Tuning a nanobody against an acidic patch on a Halorussus protein

How do you grip a surface crowded with carboxylates? Acidic side chains offer salt bridges, but they are comfortable in water, and a binder has to repay the cost of displacing it. The site here, on a DUF7344 domain-containing protein from Halorussus, mixes such residues with small nonpolar ones and a few positive charges. The binder is a nanobody, which reaches the site through its three CDR loops. Every structure described is a model, and every gain, loss or tie is calculated rather than measured.

Target sequence: MTEGTPAEENSAEVSVTFDLLANARRRGVLYAVKRDGAATVEELAERIAAWQAGAGAQQGEGDASPSPADVRTSLLHVHLPKLADAKVVDYDAHDGTVELAEAHDLDPYLRAAGESESPPSHLTRRTEPAD

Starting nanobody: QVQLVESGGGLVQAGGSLRLSCAASGRTPSVFVFGWFRQAPGKEREFVAAIRRRKGITYYADSVKGRFTISRDNAKNTVYLQMNSLKPEDTAVYYCAARRYLRDDYDDPDEYDYWGQGTQVTVSS

Numbering runs sequentially along each chain. Mutations are always in the nanobody, and each variant is built on and compared with the reference, the best design so far.

1. What does p.Phe32Leu + p.Arg100Met do to the starting design? Result: a large predicted loss. In the reference, Phe32 of CDR1 rests against target Ala38, Ala39, Thr97 and Glu99. Arg100 of CDR3 forms a salt bridge with target Glu128 and a hydrogen bond to the backbone of target Arg126. With both the ring and the charge gone, the model cannot place the nanobody reliably, and either mutation could be responsible.

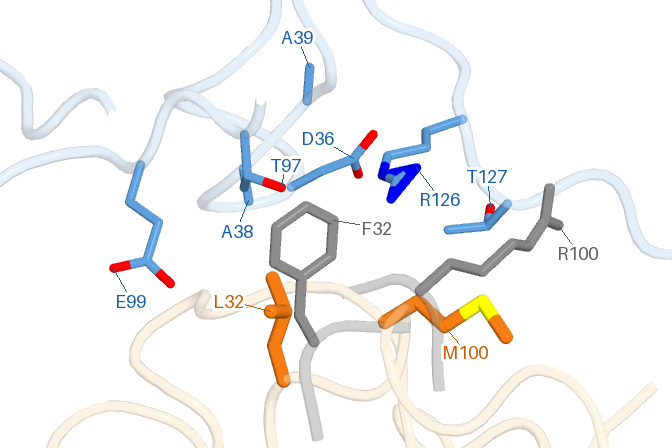
Mutations p.Phe32Leu + p.Arg100Met near target Ala38, Glu99 and Arg126, with old side chains gray, new ones orange and target residues blue. Here and below, any dashes link polar atoms that lie close in one sampled model; the description keeps to bonds found in a majority of the models.

2. How do two aromatics, p.Arg54Tyr + p.Leu102Phe, fare? Result: predicted binding is much weaker. Arg54 of CDR2 had paired with target Asp92 and Glu99. Leu102 of CDR3 lay against target Gly37, Ala38 and Glu99, its backbone hydrogen-bonded to that of target Asp36. No dependable binding mode emerges, so the two mutations cannot yet be separated.

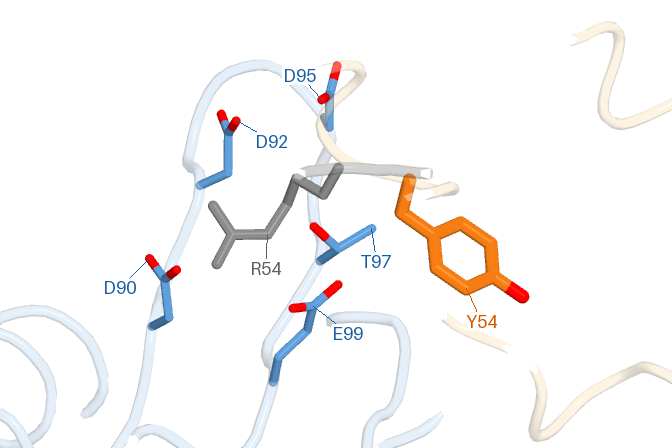
Mutation p.Arg54Tyr beside target Asp92, Asp95 and Glu99.

3. What about two lysines in CDR3, p.Tyr101Lys + p.Arg103Lys? Result: the variant scores above the reference. Lys101 keeps the tyrosine's contact with target Asp36 but not with target Arg126. Arg103 had a salt bridge to Asp36 while sitting near the like charge of target Arg35; Lys103 touches both and hydrogen-bonds to the Arg35 backbone. Less repulsion and added positive charge near Asp36 may both help. The pair is carried forward.

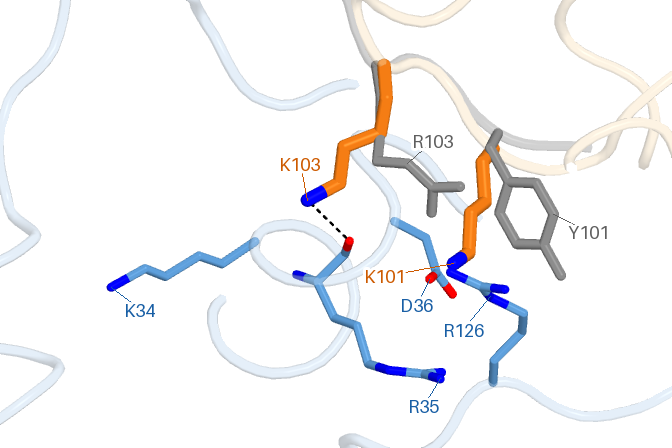
Mutations p.Tyr101Lys + p.Arg103Lys with target Arg35, Asp36 and Arg126.

4. Where does p.Arg53His + p.Leu102Gly lead? Result: the nanobody is far less likely to bind, by the model. Arg53 of CDR2 had a salt bridge to target Asp95, which a shorter, mostly neutral histidine would struggle to keep. Glycine removes the side chain covering target Gly37 and Ala38 and may loosen CDR3. The variant's placement is too uncertain to tell which matters more.

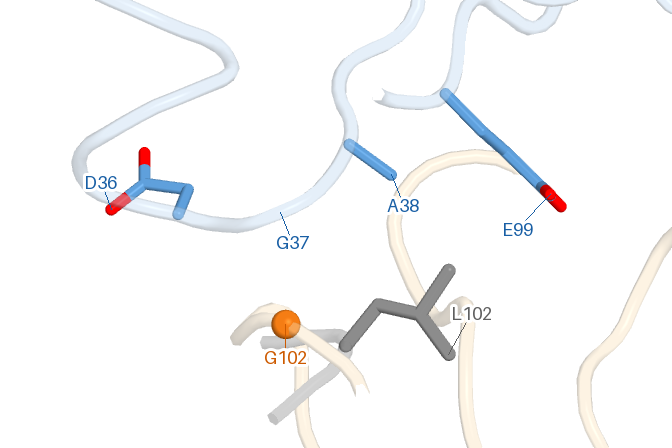
Mutation p.Leu102Gly next to target Asp36, Gly37, Ala38 and Glu99.

5. And p.Leu102Phe alone? Result: the predicted effect is strongly negative. This mutation is enough to leave the model without a credible complex. Leu102 sits close against the target backbone around Asp36 and Gly37, where a rigid ring probably fits poorly.

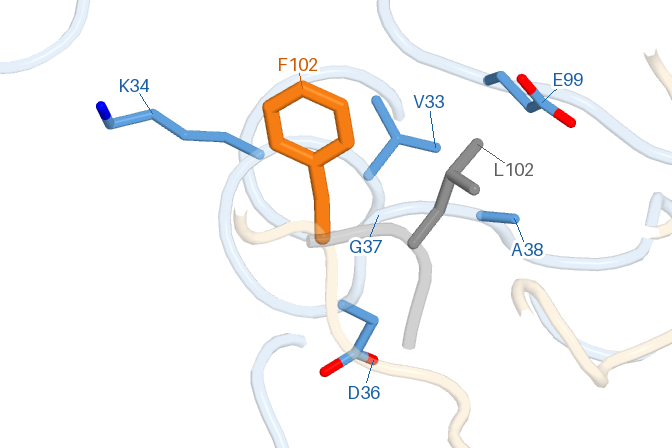
Mutation p.Leu102Phe among target Val33, Lys34, Asp36, Gly37 and Ala38.

6. What follows from p.Arg27Leu + p.Phe32Trp + p.Lys103Asp? Result: the variant scores far below the reference. Arg27 of CDR1 only grazed target Ala130 and Asp131. Tryptophan may be too large for the patch under Phe32, and Asp103 would bring a negative charge up to target Asp36. These remain guesses, since the model settles on no arrangement.

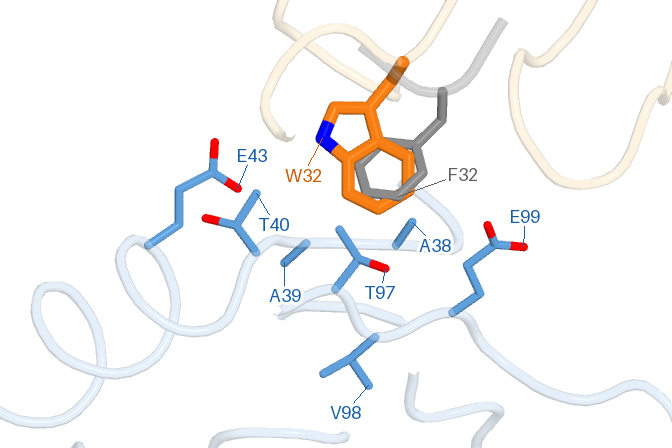
Mutation p.Phe32Trp over target Ala38, Ala39, Thr97 and Glu99.

7. How does the design respond to p.Pro29Leu + p.Phe32Leu + p.Lys101Gly? Result: predicted binding is much weaker. Pro29 of CDR1 brushed target Thr40, Asp95 and Thr97. The variant also gives up the Phe32 ring and the Lys101 side chain that met target Asp36. Losing a proline and gaining a glycine could make both loops floppier, and no trustworthy complex is found.

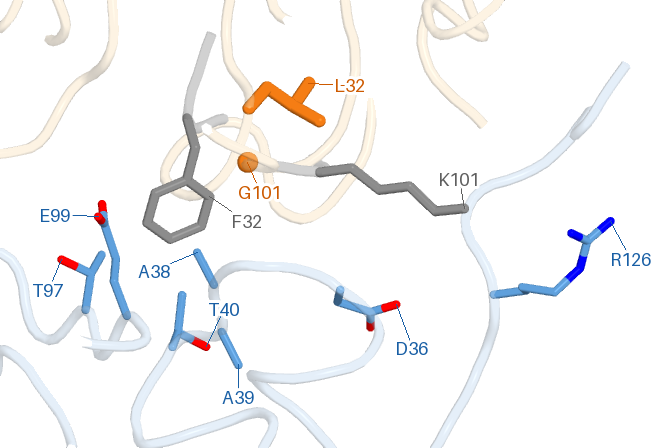
Mutations p.Phe32Leu + p.Lys101Gly near target Asp36, Ala38, Ala39 and Thr97.

8. What does p.Lys101Tyr + p.Leu102Met bring? Result: a large predicted loss, with no well-defined binding mode. Tyr101 removes a positive charge beside target Asp36, but the starting design docked with that tyrosine. Suspicion therefore leans toward methionine, which lacks leucine's branched shape against target Gly37 and Ala38, though it is not tested alone.

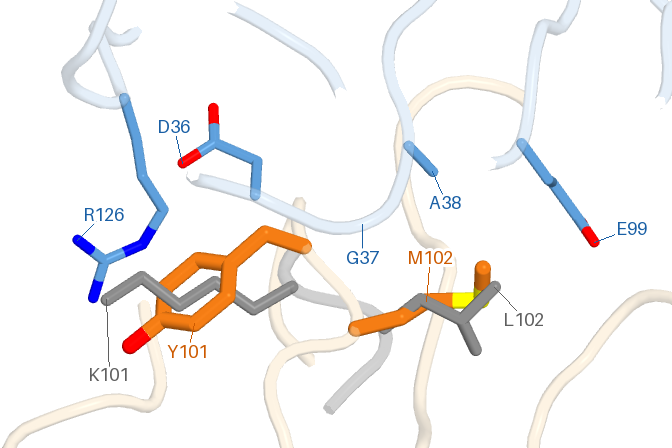
Mutations p.Lys101Tyr + p.Leu102Met with target Asp36, Gly37, Ala38 and Arg126.

9. What is the effect of p.Arg53Tyr + p.Lys103Leu + p.Tyr114Met? Result: the variant falls far below the reference. Tyr53 loses the salt bridge to target Asp95. Leu103 has no amine to bond with the backbone of target Arg35 and only skims the surface, while Met114 in CDR3 loses a faint contact with target Pro129. The nanobody's Arg54 shifts toward target Asp95 and Thr97, abandoning Asp92 and its salt bridge to Glu99. The net loss of polar pairing plausibly explains the drop.

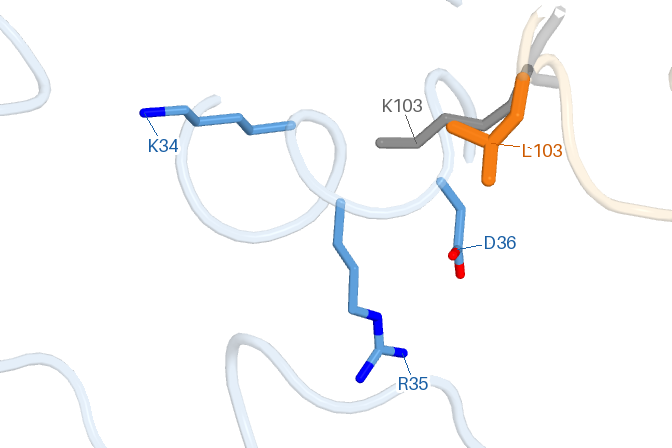
Mutation p.Lys103Leu beside target Lys34, Arg35 and Asp36.

10. What does p.Arg54Tyr do by itself? Result: the predicted effect is positive. Tyrosine trades the salt bridges to target Asp92 and Glu99 for contact with target Asp95 and Thr97. The nanobody's Phe32 exchanges target Glu99 for Thr40, and its Arg52 and Arg53 lose salt bridges to target Glu102 and Asp95, respectively. The contacts do not readily explain the gain, although the ring may supply useful packing. Tyr54 joins the reference, and the loss in variant 2 now looks due to Phe102.

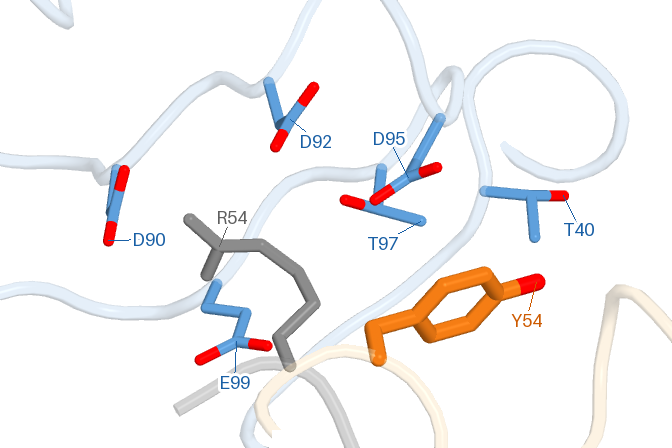
Mutation p.Arg54Tyr with target Asp92, Asp95, Thr97 and Glu99.

11. How does the single mutation p.Leu102Thr compare? Result: predicted binding is weaker. Threonine keeps the backbone hydrogen bond to target Asp36 and adds one to the backbone of target Gly37, but loses leucine's packing against target Gly37, Ala38 and Glu99. In this setting, the new bond apparently does not repay that loss.

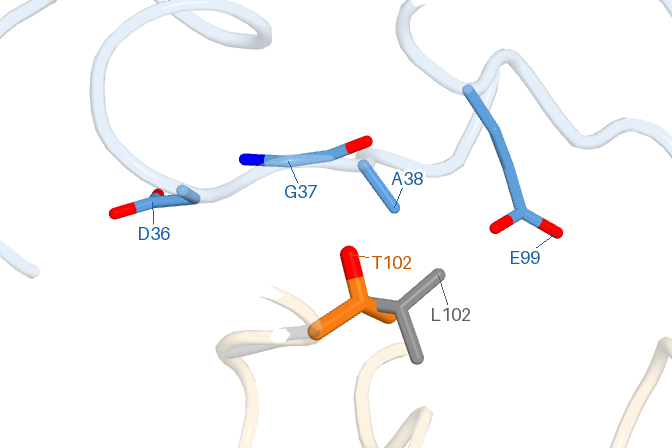
Mutation p.Leu102Thr facing target Asp36, Gly37, Ala38 and Glu99.

12. What about p.Gly56Asp + p.Leu102Thr? Result: a large predicted loss. Thr102 bonds as in the previous variant, Phe32 regains target Glu99, and Lys103 adds a backbone bond to target Asp36. Position 56 in CDR2 makes no lasting contact before or after, so the contacts do not account for the deeper drop. Aspartate may strain the loop or be repelled by the acidic surface in this background.

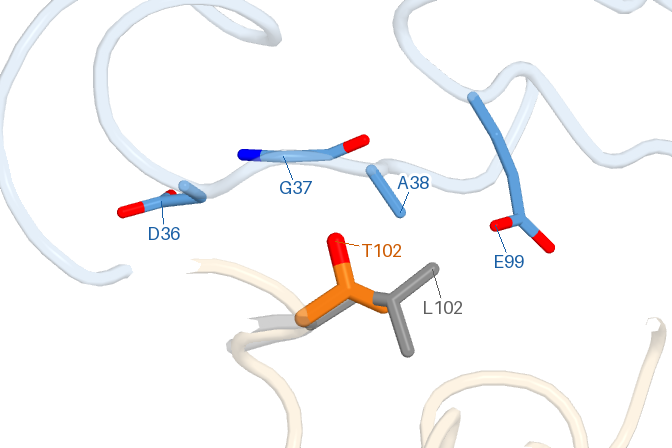
Mutation p.Leu102Thr alongside target Asp36, Gly37, Ala38 and Glu99.

13. Where does p.Phe32Val + p.Arg100Trp + p.Leu102Tyr land? Result: far below the reference, with no convincing docked structure. Valine offers less surface to target Ala38, Ala39, Thr40 and Thr97. Tryptophan replaces an arginine that lay against target Arg126, and Tyr102 puts a ring where phenylalanine was already unfavorable. Any of these could contribute.

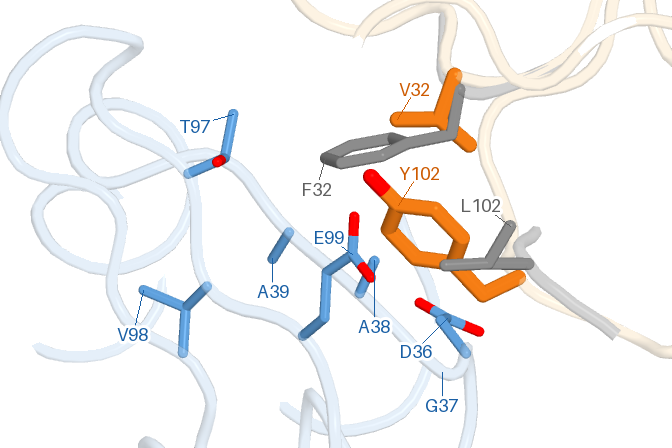
Mutations p.Phe32Val + p.Leu102Tyr laid onto the earlier design's pose, near target Gly37, Ala38, Ala39 and Thr97.

14. What comes of p.Tyr54Lys + p.Leu102Thr + p.Asp104Gly? Result: the nanobody is more likely to bind, by the model. Lys54 forms salt bridges with target Asp92 and Asp95 and lies against target Glu99. Arg53 recovers its pairing with Asp95, and Phe32 returns from target Thr40 to Glu99. Thr102 loses leucine's packing, but it and Lys103 both bond backbone to backbone with target Asp36. Position 104 in CDR3 makes no persistent contact either way, though removing its negative charge may suit this surface. Since Thr102 alone was a loss, context evidently matters. All three mutations are carried forward, with the credit undivided.

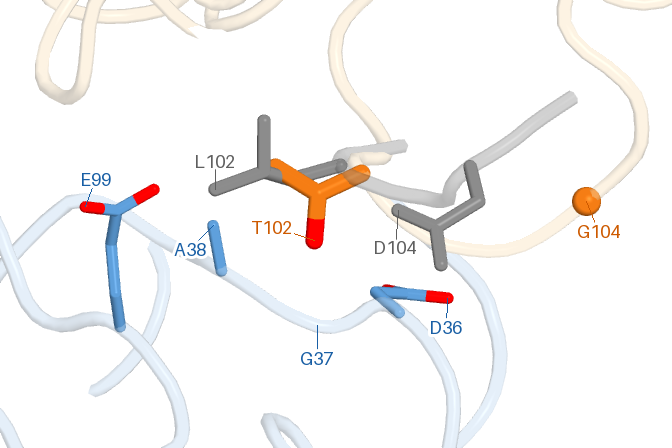
Mutations p.Leu102Thr + p.Asp104Gly with target Asp36, Gly37, Ala38 and Glu99.

15. What does p.Thr28Ile + p.Gly56Asp do? Result: predicted binding is essentially unchanged. Neither position 28 in CDR1 nor position 56 engages the target consistently, before or after. The apparent cost of Asp56 in variant 12 is thus not seen in this combination. The reference stays as it is.

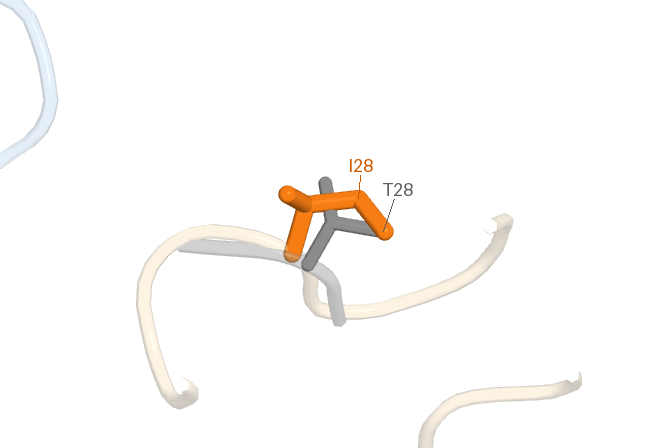
Mutation p.Thr28Ile, with no target residue close enough to be drawn.

16. How does p.Ser30Gln + p.Arg53Leu + p.Lys103Arg fare? Result: the predicted effect is negative. In CDR1, Gln30 settles against target Thr40 and Thr97, where serine made only light contact with Thr40 and Glu43. Arg103 keeps its hold on target Asp36 and reaches the backbone of target Lys34, but leaves Gly37. Leu53 forfeits the salt bridge to target Asp95, a plausible but unisolated cause of the loss.

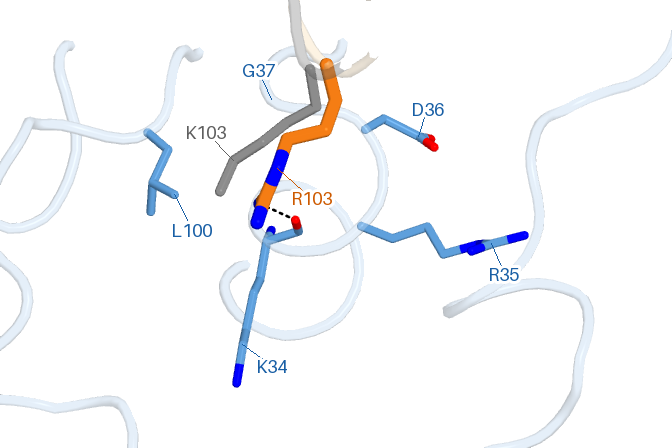
Mutation p.Lys103Arg among target Lys34, Arg35, Asp36 and Gly37.

17. What happens with p.Phe32His + p.Lys103Leu? Result: predicted binding is much weaker. Histidine puts a smaller, more polar ring over target Ala38 and Ala39, while leucine removes the positive charge beside target Asp36. The model can no longer position the nanobody with any assurance.

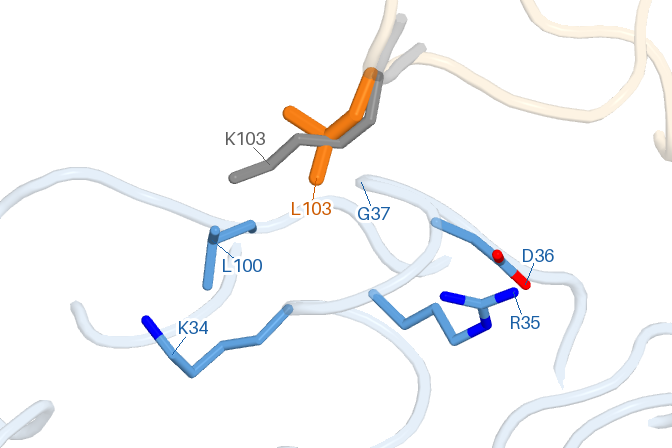
Mutation p.Lys103Leu laid onto the earlier design's pose, beside target Arg35, Asp36 and Gly37.

18. And p.Phe32Leu + p.Arg100Gln? Result: a large predicted loss. In this reference, Arg100 forms salt bridges with target Glu43 and Glu128 despite lying against target Arg126. Neutral glutamine cannot make those ion pairs, and leucine lacks the broad face of Phe32. As in variant 1, no reliable complex remains to separate the effects.

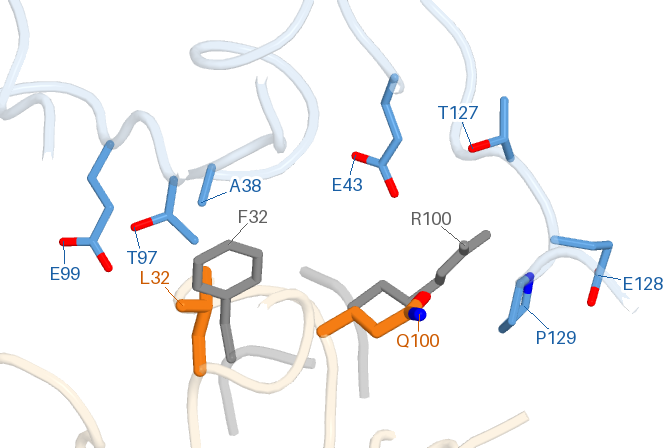
Mutations p.Phe32Leu + p.Arg100Gln with target Ala38, Glu43, Glu99 and Glu128.

The best design is variant 14, which differs from the start by p.Arg54Lys + p.Tyr101Lys + p.Leu102Thr + p.Arg103Lys + p.Asp104Gly. It scores far above the starting nanobody, although the model is only moderately confident of its interface.

Final nanobody: QVQLVESGGGLVQAGGSLRLSCAASGRTPSVFVFGWFRQAPGKEREFVAAIRRKKGITYYADSVKGRFTISRDNAKNTVYLQMNSLKPEDTAVYYCAARRKTKGDYDDPDEYDYWGQGTQVTVSS

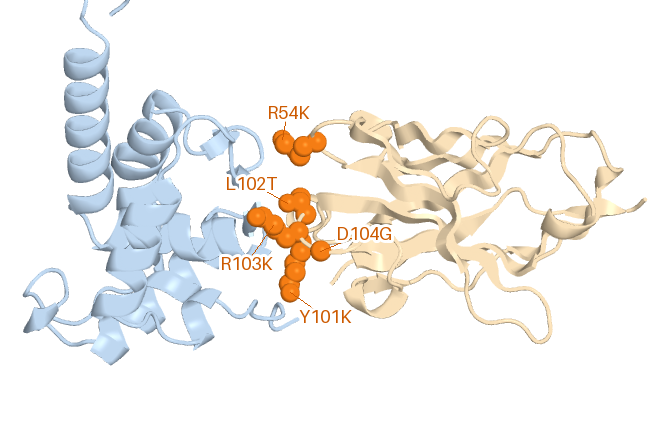
The final complex, with the target pale blue, the nanobody pale orange and side chains that differ from the start as orange spheres.

What does this target want from a binder? The predictions favor positive charges arranged around an aromatic contact. In CDR1, Phe32 covers target Ala38, Ala39, Thr97 and Glu99; every variant replacing it does far worse, though each carries other mutations too. In CDR2, Arg52, Arg53, Lys54 and Lys55 meet target Glu99, Asp95, Asp92 and Asp90, respectively. Placement seems to matter as well as charge, since tyrosine also outscores arginine at position 54.

In CDR3, the predictions favor keeping Arg100 by target Glu43 and Glu128, lysines at 101 and 103 beside target Asp36, and the backbone hydrogen bonds to that aspartate. Position 102 suits leucine, or threonine in the company of Lys54 and Gly104. The clearest thing to avoid is an aromatic ring at 102. With less certainty, because these mutations come only in combinations, the predictions also disfavor glycine or methionine at 102 and removing the positive charge at 53, 100 or 103.